# Fitting a helical minibinder to a PAS domain

An arginine on a target helix marked one end of the binding site, offering both a positive charge to pair with and a long side chain to lie against. The target was a PAS domain S-box protein from Propionibacteriaceae, possibly a single domain of it, and the binder was a miniprotein of 87 residues.

Target sequence: MACPGHRGTWPGPGHRRDHTTARHRATRGPLMSESTETMTELAAAALDQAGDGIIVIDPAGIIQLWNEQATALFGFTAEQAIGQNVEIIIPERLREAHEHGFDAAMATGHLASDGKPRRTRGVTADGGKVYVTMTFAVINGADGAAVGAVAVAREYVKE

Starting binder: DRALRDFRRALARLRRAQARREEREELYDAFEDVSRRLFRVARRIARRFGLRGERIYDLFDFFFSIDDRIEDGFEEFLERLDRENSQ

This is the structural model for those sequences.
């Protein structure tokens, strides 16, 4: 049984056949549950151990994901940040300008400059300032509509 | 145009407030007005030239860099003022 065709003429990947039902059986058996849990734990650890801040935001600007390095950069714990509008890290005088840019990104759904690093500044939980290099990418759902954005940030030293 | 004149007027007011050593609240108010007027200029440019999408991002990114430099100068002034008042 070759990997792609270990089921007669239907390919197996590693390889599963009639694999729609295999995917739908995510709750079958402890082995499948352990593998799913292990990948989930690894993904969570990778997000928390990443060297950069990672923030996921819905189209209304509400923080959905906030990793450990985001806490190190901005001072908010995940419990404090998740559910809040991302404006909590934006200086008040700059919020309208950032909202204008964010709304444009959500309306267009994809930009050629997605992922391009940009220098900016944020407000920390204690009211201080932090300078970051931030990349921004729109997250699209299955229908192509924007379902949110991901921001990746690292601190830079202002010259 | 009017947006640019308003920005220049706000900047002149900030300079006068600094020269007069006005109260902290008034200094911050003047600085924040400069920032607001700066971004009104950015929005005017975007509308006048029909900028969309990525070009709007690049325009505002440029204007954020200008605002950053203005804030740095303002913060340096506040540090000098604190030194003057503590002698």
């Amino acid at each position: 049984m070759a990997c792609p065709g270990h089921r007669g003429t239907w390919p197996g990947p590693g390889h599963r056949r009639d694999h729609t039902t295999a995917r739908h059986r995510a709750t079958r058996g402890p082995l499948m549950s352990e593998s799913t849990e292990t990948m989930t734990e690894l993904a969570a650890a990778a997000l928390d151990q990443a060297g950069d801040g990672i923030i996921v935001i819905d189209p209304a600007g509400i923080i959905q994901l906030w990793n450990e390095q985001a806490t190190a950069l901005f001072g908010f714990t995940a419990e404090q940040a998740i559910g809040q509008n991302v404006e909590i890290i934006i200086p008040e005088r700059l919020r309208e300008a950032h909202e204008h840019g964010f709304d444009a990104a959500m309306a267009t759904g994809h930009l050629a400059s997605d992922g391009k690093p940009r220098r900016t500044r944020g407000v920390t939980a204690d009211g201080g300032k932090v300078y970051v290099t931030m990349t921004f990418a729109v997250i699209n759902g299955a229908d192509g509509a924007a379902v949110g954005a991901v921001a990746v940030a690292r601190e830079y030293v202002k010259e | 145009d009017r947006a640019l004149r308003d920005f220049r007027r706000a900047l002149a007011r900030l300079r006068r407030a600094q020269a007069r050593r006005e109260e902290r609240e008034e200094l911050y108010d003047a600085f924040e007005d400069v920032s607001r007027r700066l971004f009104r200029v950015a929005r005017r440019i975007a509308r006048r030239f029909g900028l969309r999408g990525e070009r709007i991002y690049d325009l505002f990114d440029f204007f954020f860099s200008i605002d950053d430099r203005i804030e740095d100068g303002f913060e340096e002034f506040l540090e000098r003022l604190d030194r003057e008042n503590s002698q």

Binding was never measured, and every structure and outcome here was computed.

That arginine, target R93, met binder F31, S35, D67 and E71. Binder F39, F60 and F64 covered the target helix around A97, while acidic residues along binder helix 3 paired with target R118, R121, K129 and K158. Each mutant was made from the best design so far, called the template, and compared with it. All replacements were in the binder.

## The target's arginines and the binder's aromatic rings

The mutant with F31→E and D58→E, modelled with the target, seemed a weaker binder than the template. Binder F31 had rested against target R93, and binder D58 had formed a salt bridge with target R118. Glutamate could in principle pair with either arginine, but the mutant could not be placed reliably, so its contacts were unknown.

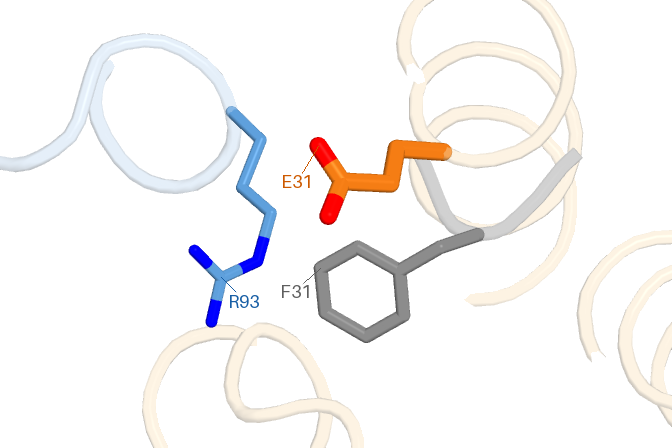
F31→E beside target R93, overlaid on the template's pose, with the old side chain gray, the new one orange and the target residue blue. These views use one predicted model apiece and draw its polar contacts as dashes; the text counts only contacts that most of the models share.

Carrying G53→I and Y57→M, the binder formed a weaker predicted interaction than the template, with no dependable pose. Binder G53 lay in a loop without lasting target contact, whereas Y57 touched target G101 and L111 and made hydrogen bonds involving G101 and R118. Losing the tyrosine's ring and hydroxyl, or stiffening the loop, could have been responsible.

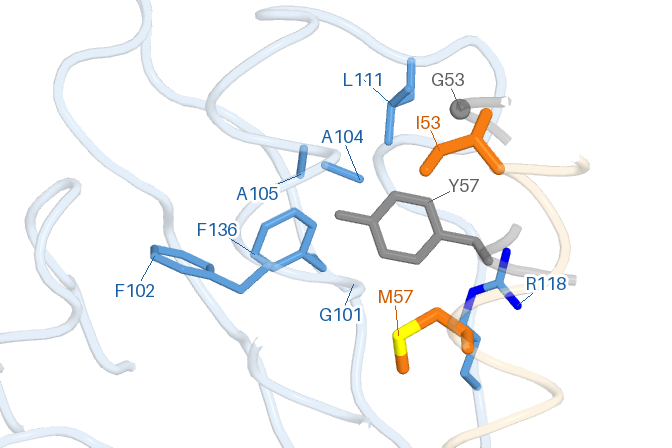
Y57→M and G53→I overlaid on the template's pose, near target G101, L111, R118 and F136.

The pair F64→Y and E75→D was computed to be unfavorable. Binder F64 had nestled among target L94, A97 and H98, and binder E75 had paired with target K129. An added hydroxyl might have been costly to bury, and a shorter acid might have lacked reach, but the mutant's position was too uncertain to tell.

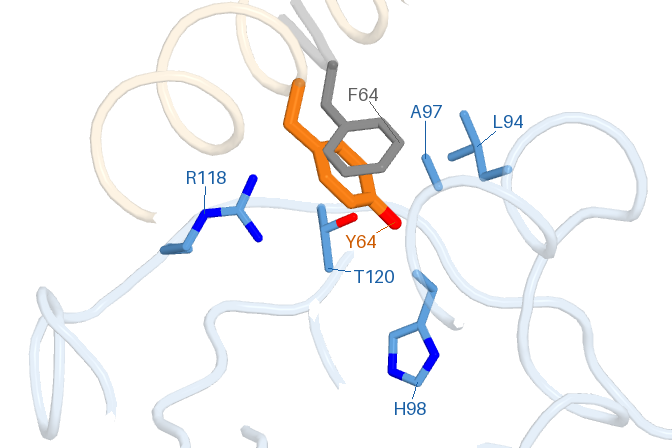
F64→Y among target L94, A97, H98, R118 and T120.

D58→E alone likely disfavored complex formation, so the starting design remained the template. The replacement kept the charge and added one methylene, yet no trustworthy pose emerged. In this template, the salt bridge to target R118 may have depended on the shorter side chain.

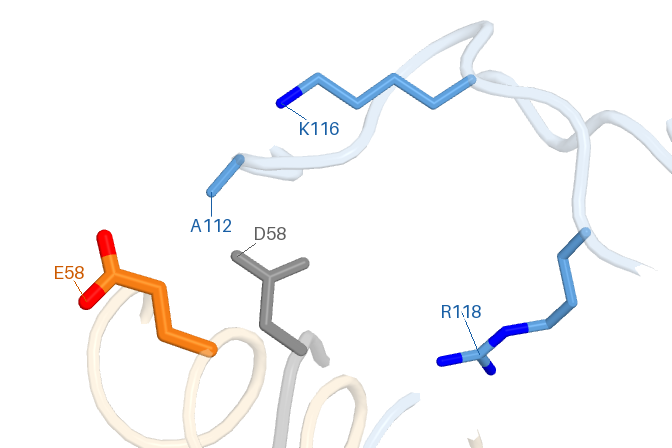
D58→E near target A112, K116 and R118.

## The target's helix face and neighbouring strands

Modelled in the complex, the mutant with E23→S and I56→K appeared a far stronger binder, and it became the template. Binder position 23, in a loop, made no lasting target contact before or after. In helix 3, I56 had only grazed target H100, whereas the lysine lay along H100 and A104, as its long hydrocarbon stem allowed. Nearby, binder E54 gained contact with target L111 and a hydrogen bond to the backbone of A112, and binder Y57 gained a hydrogen bond to target R118. These changes pointed toward the lysine, although the two replacements were never separated.

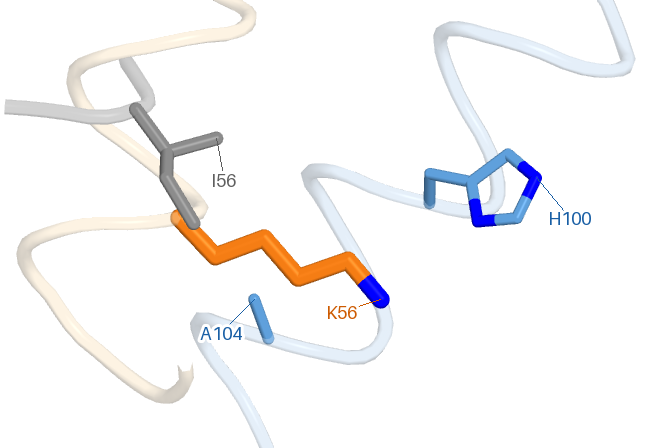
I56→K beside target H100 and A104.

With D68→Y, the predicted interaction was stronger than the template's, and the replacement was kept. Binder D68 had by then been forming salt bridges with target R119 and R121; the tyrosine instead lay against strand residues R119 and T120. Binder E71 also lost its bridge to target K129, and binder E75 its links to target Y131 and K158. Exposed salt bridges often yield little because water competes for both partners, so a neutral side chain may have settled against this strand more cheaply.

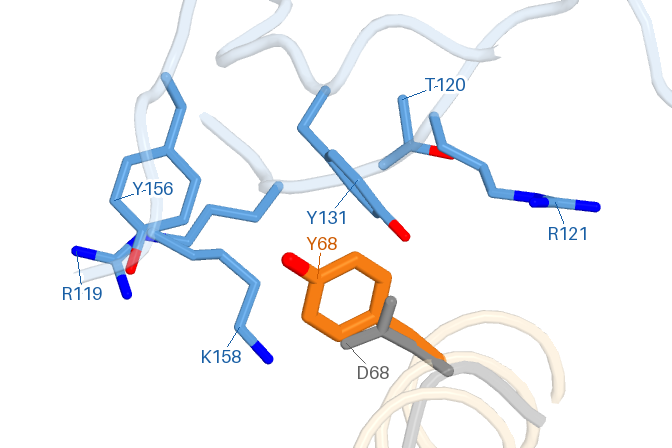
D68→Y near target R119, T120, R121, Y131 and K158.

Together, R43→L and D58→E were predicted to be favorable, and both entered the template. In binder helix 2, leucine gave up the arginine's salt bridge to target E96 but stayed against H100. Binder D58 now only brushed target S113, and E58 made no lasting contact. Elsewhere, binder D67 and E71 gained bridges to target R121 and K129, respectively. D58→E had been harmful in the starting design and was perhaps tolerated here because its bridge to target R118 had already gone.

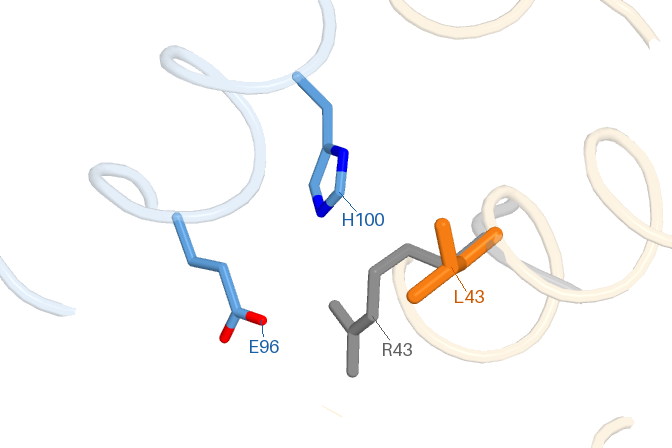
R43→L beside target E96 and H100.

## Along binder helix 3

V34→A with F63→M likely disfavored complex formation by a wide margin. Neither original residue had held a steady target contact, nor did the alanine, but the methionine reached target A97. Binder F39 meanwhile left target L94 and picked up E96 and H100. The pair may have disturbed the packing between the binder's own helices, shifting F39 out of place.

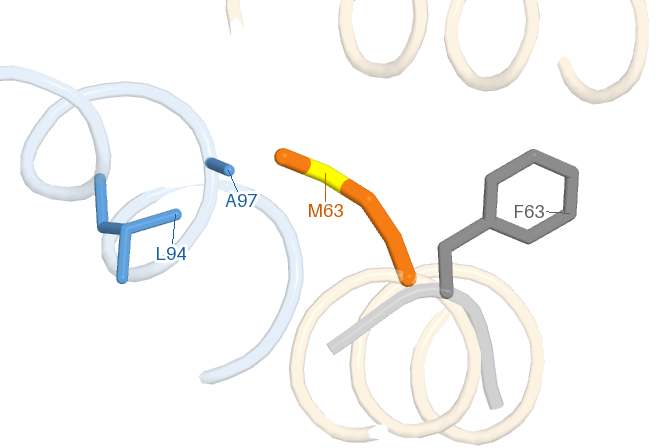
F63→M near target L94 and A97.

The mutant with F62→A and Y68→N seemed, as modelled, about as good a binder as the template, which was retained. Binder position 62 had no steady target contact in either form. Asparagine exchanged the tyrosine's packing against target R119, T120 and Y131 for a hydrogen bond to the R119 backbone, while binder D67 and D72 lost bridges to target R121 and K158. The earlier gain at position 68 may therefore have owed more to removing a charge than to adding a ring.

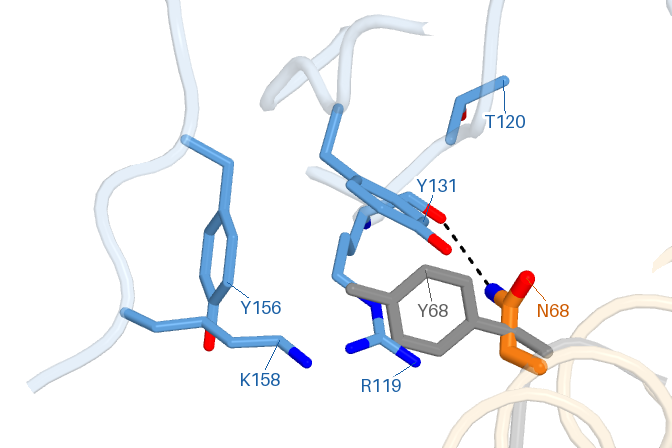
Y68→N near target R119, T120 and Y131.

Bearing E54→V and Y57→I, the binder made a far weaker predicted interaction than the template. Valine lost the hydrogen bond to the backbone of target A112 and merely skimmed that region. Isoleucine kept target A105 and L111 and added A104, but no longer reached G101 or F136. Binder D67 also lost its bridge to target R121. Short, branched side chains probably could not span this part of the site, though the blame could not be divided between them.

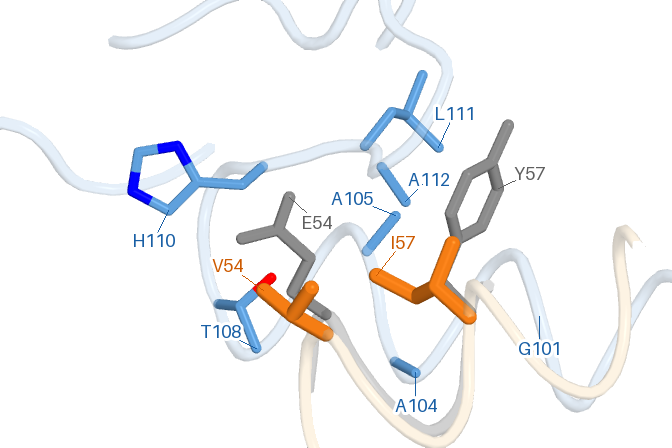
Y57→I and E54→V among target G101, A104, A105, L111 and A112.

R69→A had essentially no computed effect and was not adopted. Neither side chain engaged the target steadily, which suggested that this binder position mattered little to the interface.

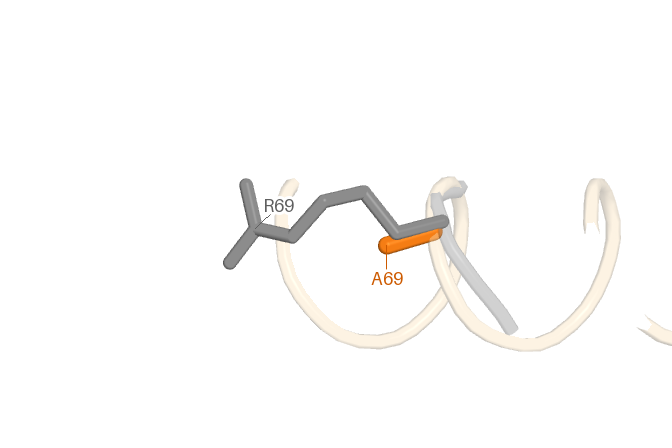
R69→A, with no target residue close enough to be drawn.

## The target's basic cluster and nonpolar patches

G53→S with E71→Q was predicted to disfavor complex formation strongly. Binder E71 had bridged target R93, R121 and K129; neutral glutamine managed only a hydrogen bond to R93 and contact with R121. Binder E75 replaced D67 as a partner of target R121. At the other end of helix 3, the loop serine pressed against target T108, to which binder E54 gained a backbone hydrogen bond. The lost charge was a plausible cause, but the lost glycine could also have contributed.

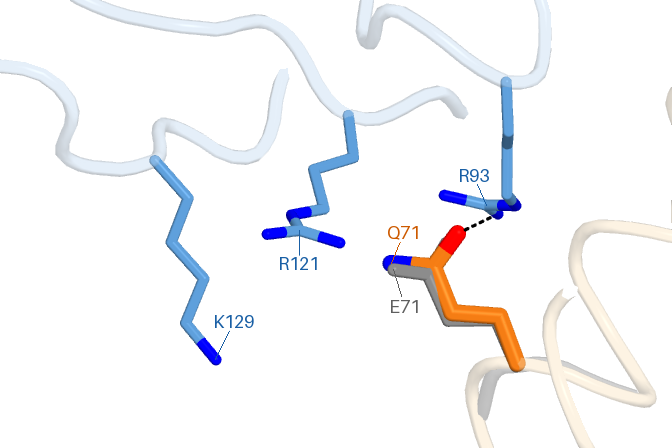
E71→Q among target R93, R121 and K129.

The modelled mutant with F39→Y and F64→H appeared a much weaker binder and found no reliable placement. Both phenylalanines had covered target L94 and A97, with F64 also meeting target H98. Each replacement kept a ring but added polarity, which probably suited this greasy patch poorly.

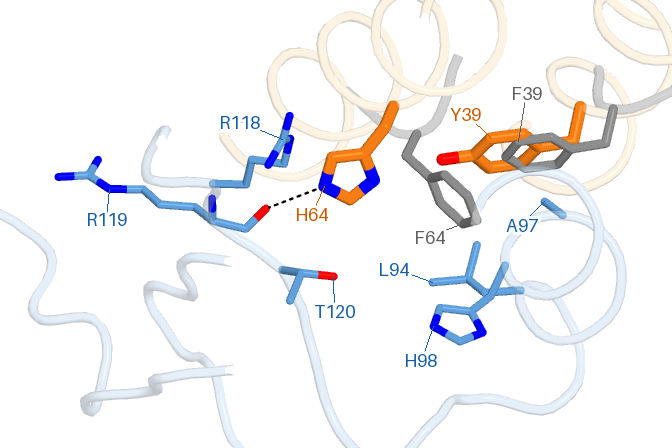
F39→Y and F64→H near target L94, A97 and H98.

With K56→H alone, the expected interaction was far weaker than the template's. Histidine still lay against target H100 and A104 but lacked the lysine's hydrogen bond to H100. A new backbone hydrogen bond between binder E54 and target T108 did not compensate. Since isoleucine had also lacked the bond to H100, this position seemed to call for a long, flexible side chain with a donor at its tip.

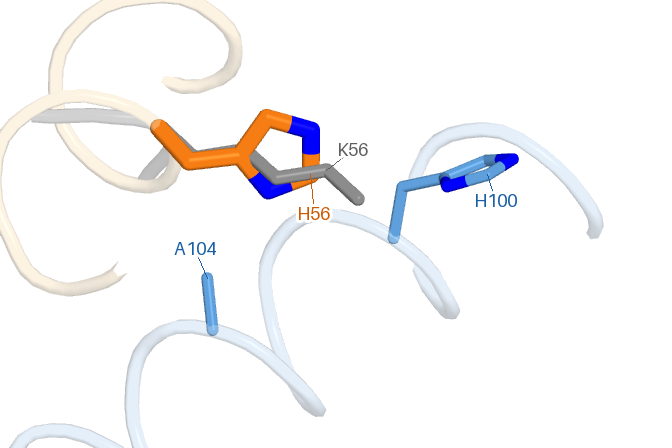
K56→H beside target H100 and A104.

The combination of E54→I and Y57→Q was computed to be highly unfavorable, and its pose was uncertain. Isoleucine had no polar group to reproduce the glutamate's hydrogen bond to target A112. Glutamine offered little nonpolar surface where the tyrosine had met target G101, A105, L111 and F136. Either loss could have explained the result.

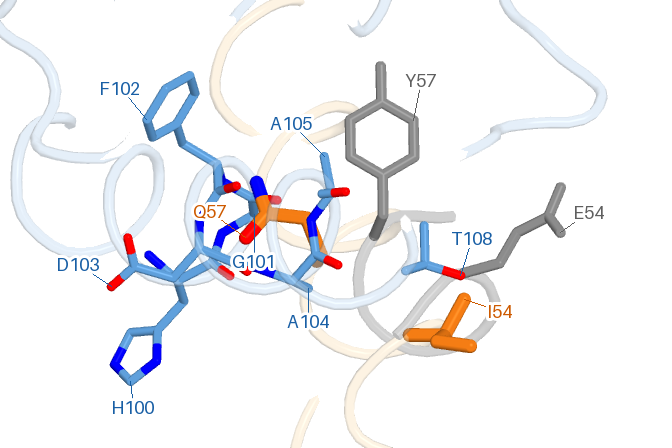
Y57→Q and E54→I overlaid on the template's pose, near target H100, G101, A104, A105 and T108.

## The whole interface

The best design carried E23→S, R43→L, I56→K, D58→E and D68→Y. It was predicted to bind far better than the starting design, and its interface was modelled with confidence.

Final binder: DRALRDFRRALARLRRAQARRESREELYDAFEDVSRRLFRVALRIARRFGLRGERKYELFDFFFSIDYRIEDGFEEFLERLDRENSQ

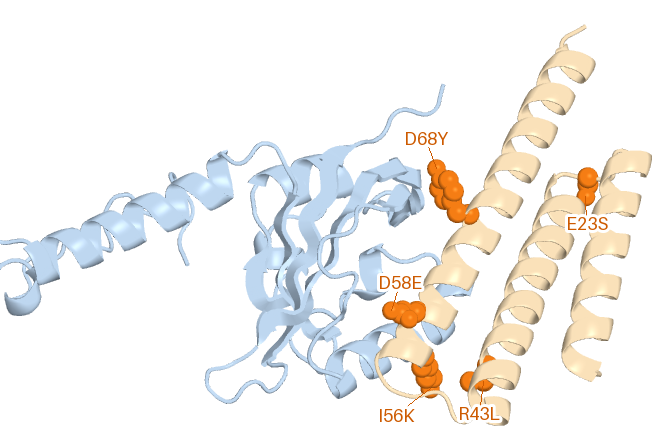
The final complex, with the target pale blue, the binder pale orange and the side chains that differ from the start as orange spheres.

The predictions favored a binder that covered the target helix from L94 to H100 with nonpolar side chains, here F39, L43, F60 and F64. Near the start of binder helix 3, they favored a glutamate at 54 for the backbone of target A112, a lysine at 56 for target H100, and a tyrosine at 57 spanning target G101, L111 and F136. Farther along, acids at binder 67 and 71 matched the target's cluster of R93, R121 and K129, with binder F31 and S35 also meeting R93. Binder position 68 seemed best served by a neutral residue able to engage the strand at target R119.

The changes to avoid, judged mostly from paired replacements, were more polar rings at binder 39 and 64, branched nonpolar residues at 54, histidine at 56, nonaromatic residues at 57, and loss of the charge at 71. The predictions also advised caution with binder V34, G53 and F63, which had little direct target contact, and with lengthening D58 while it was paired with target R118.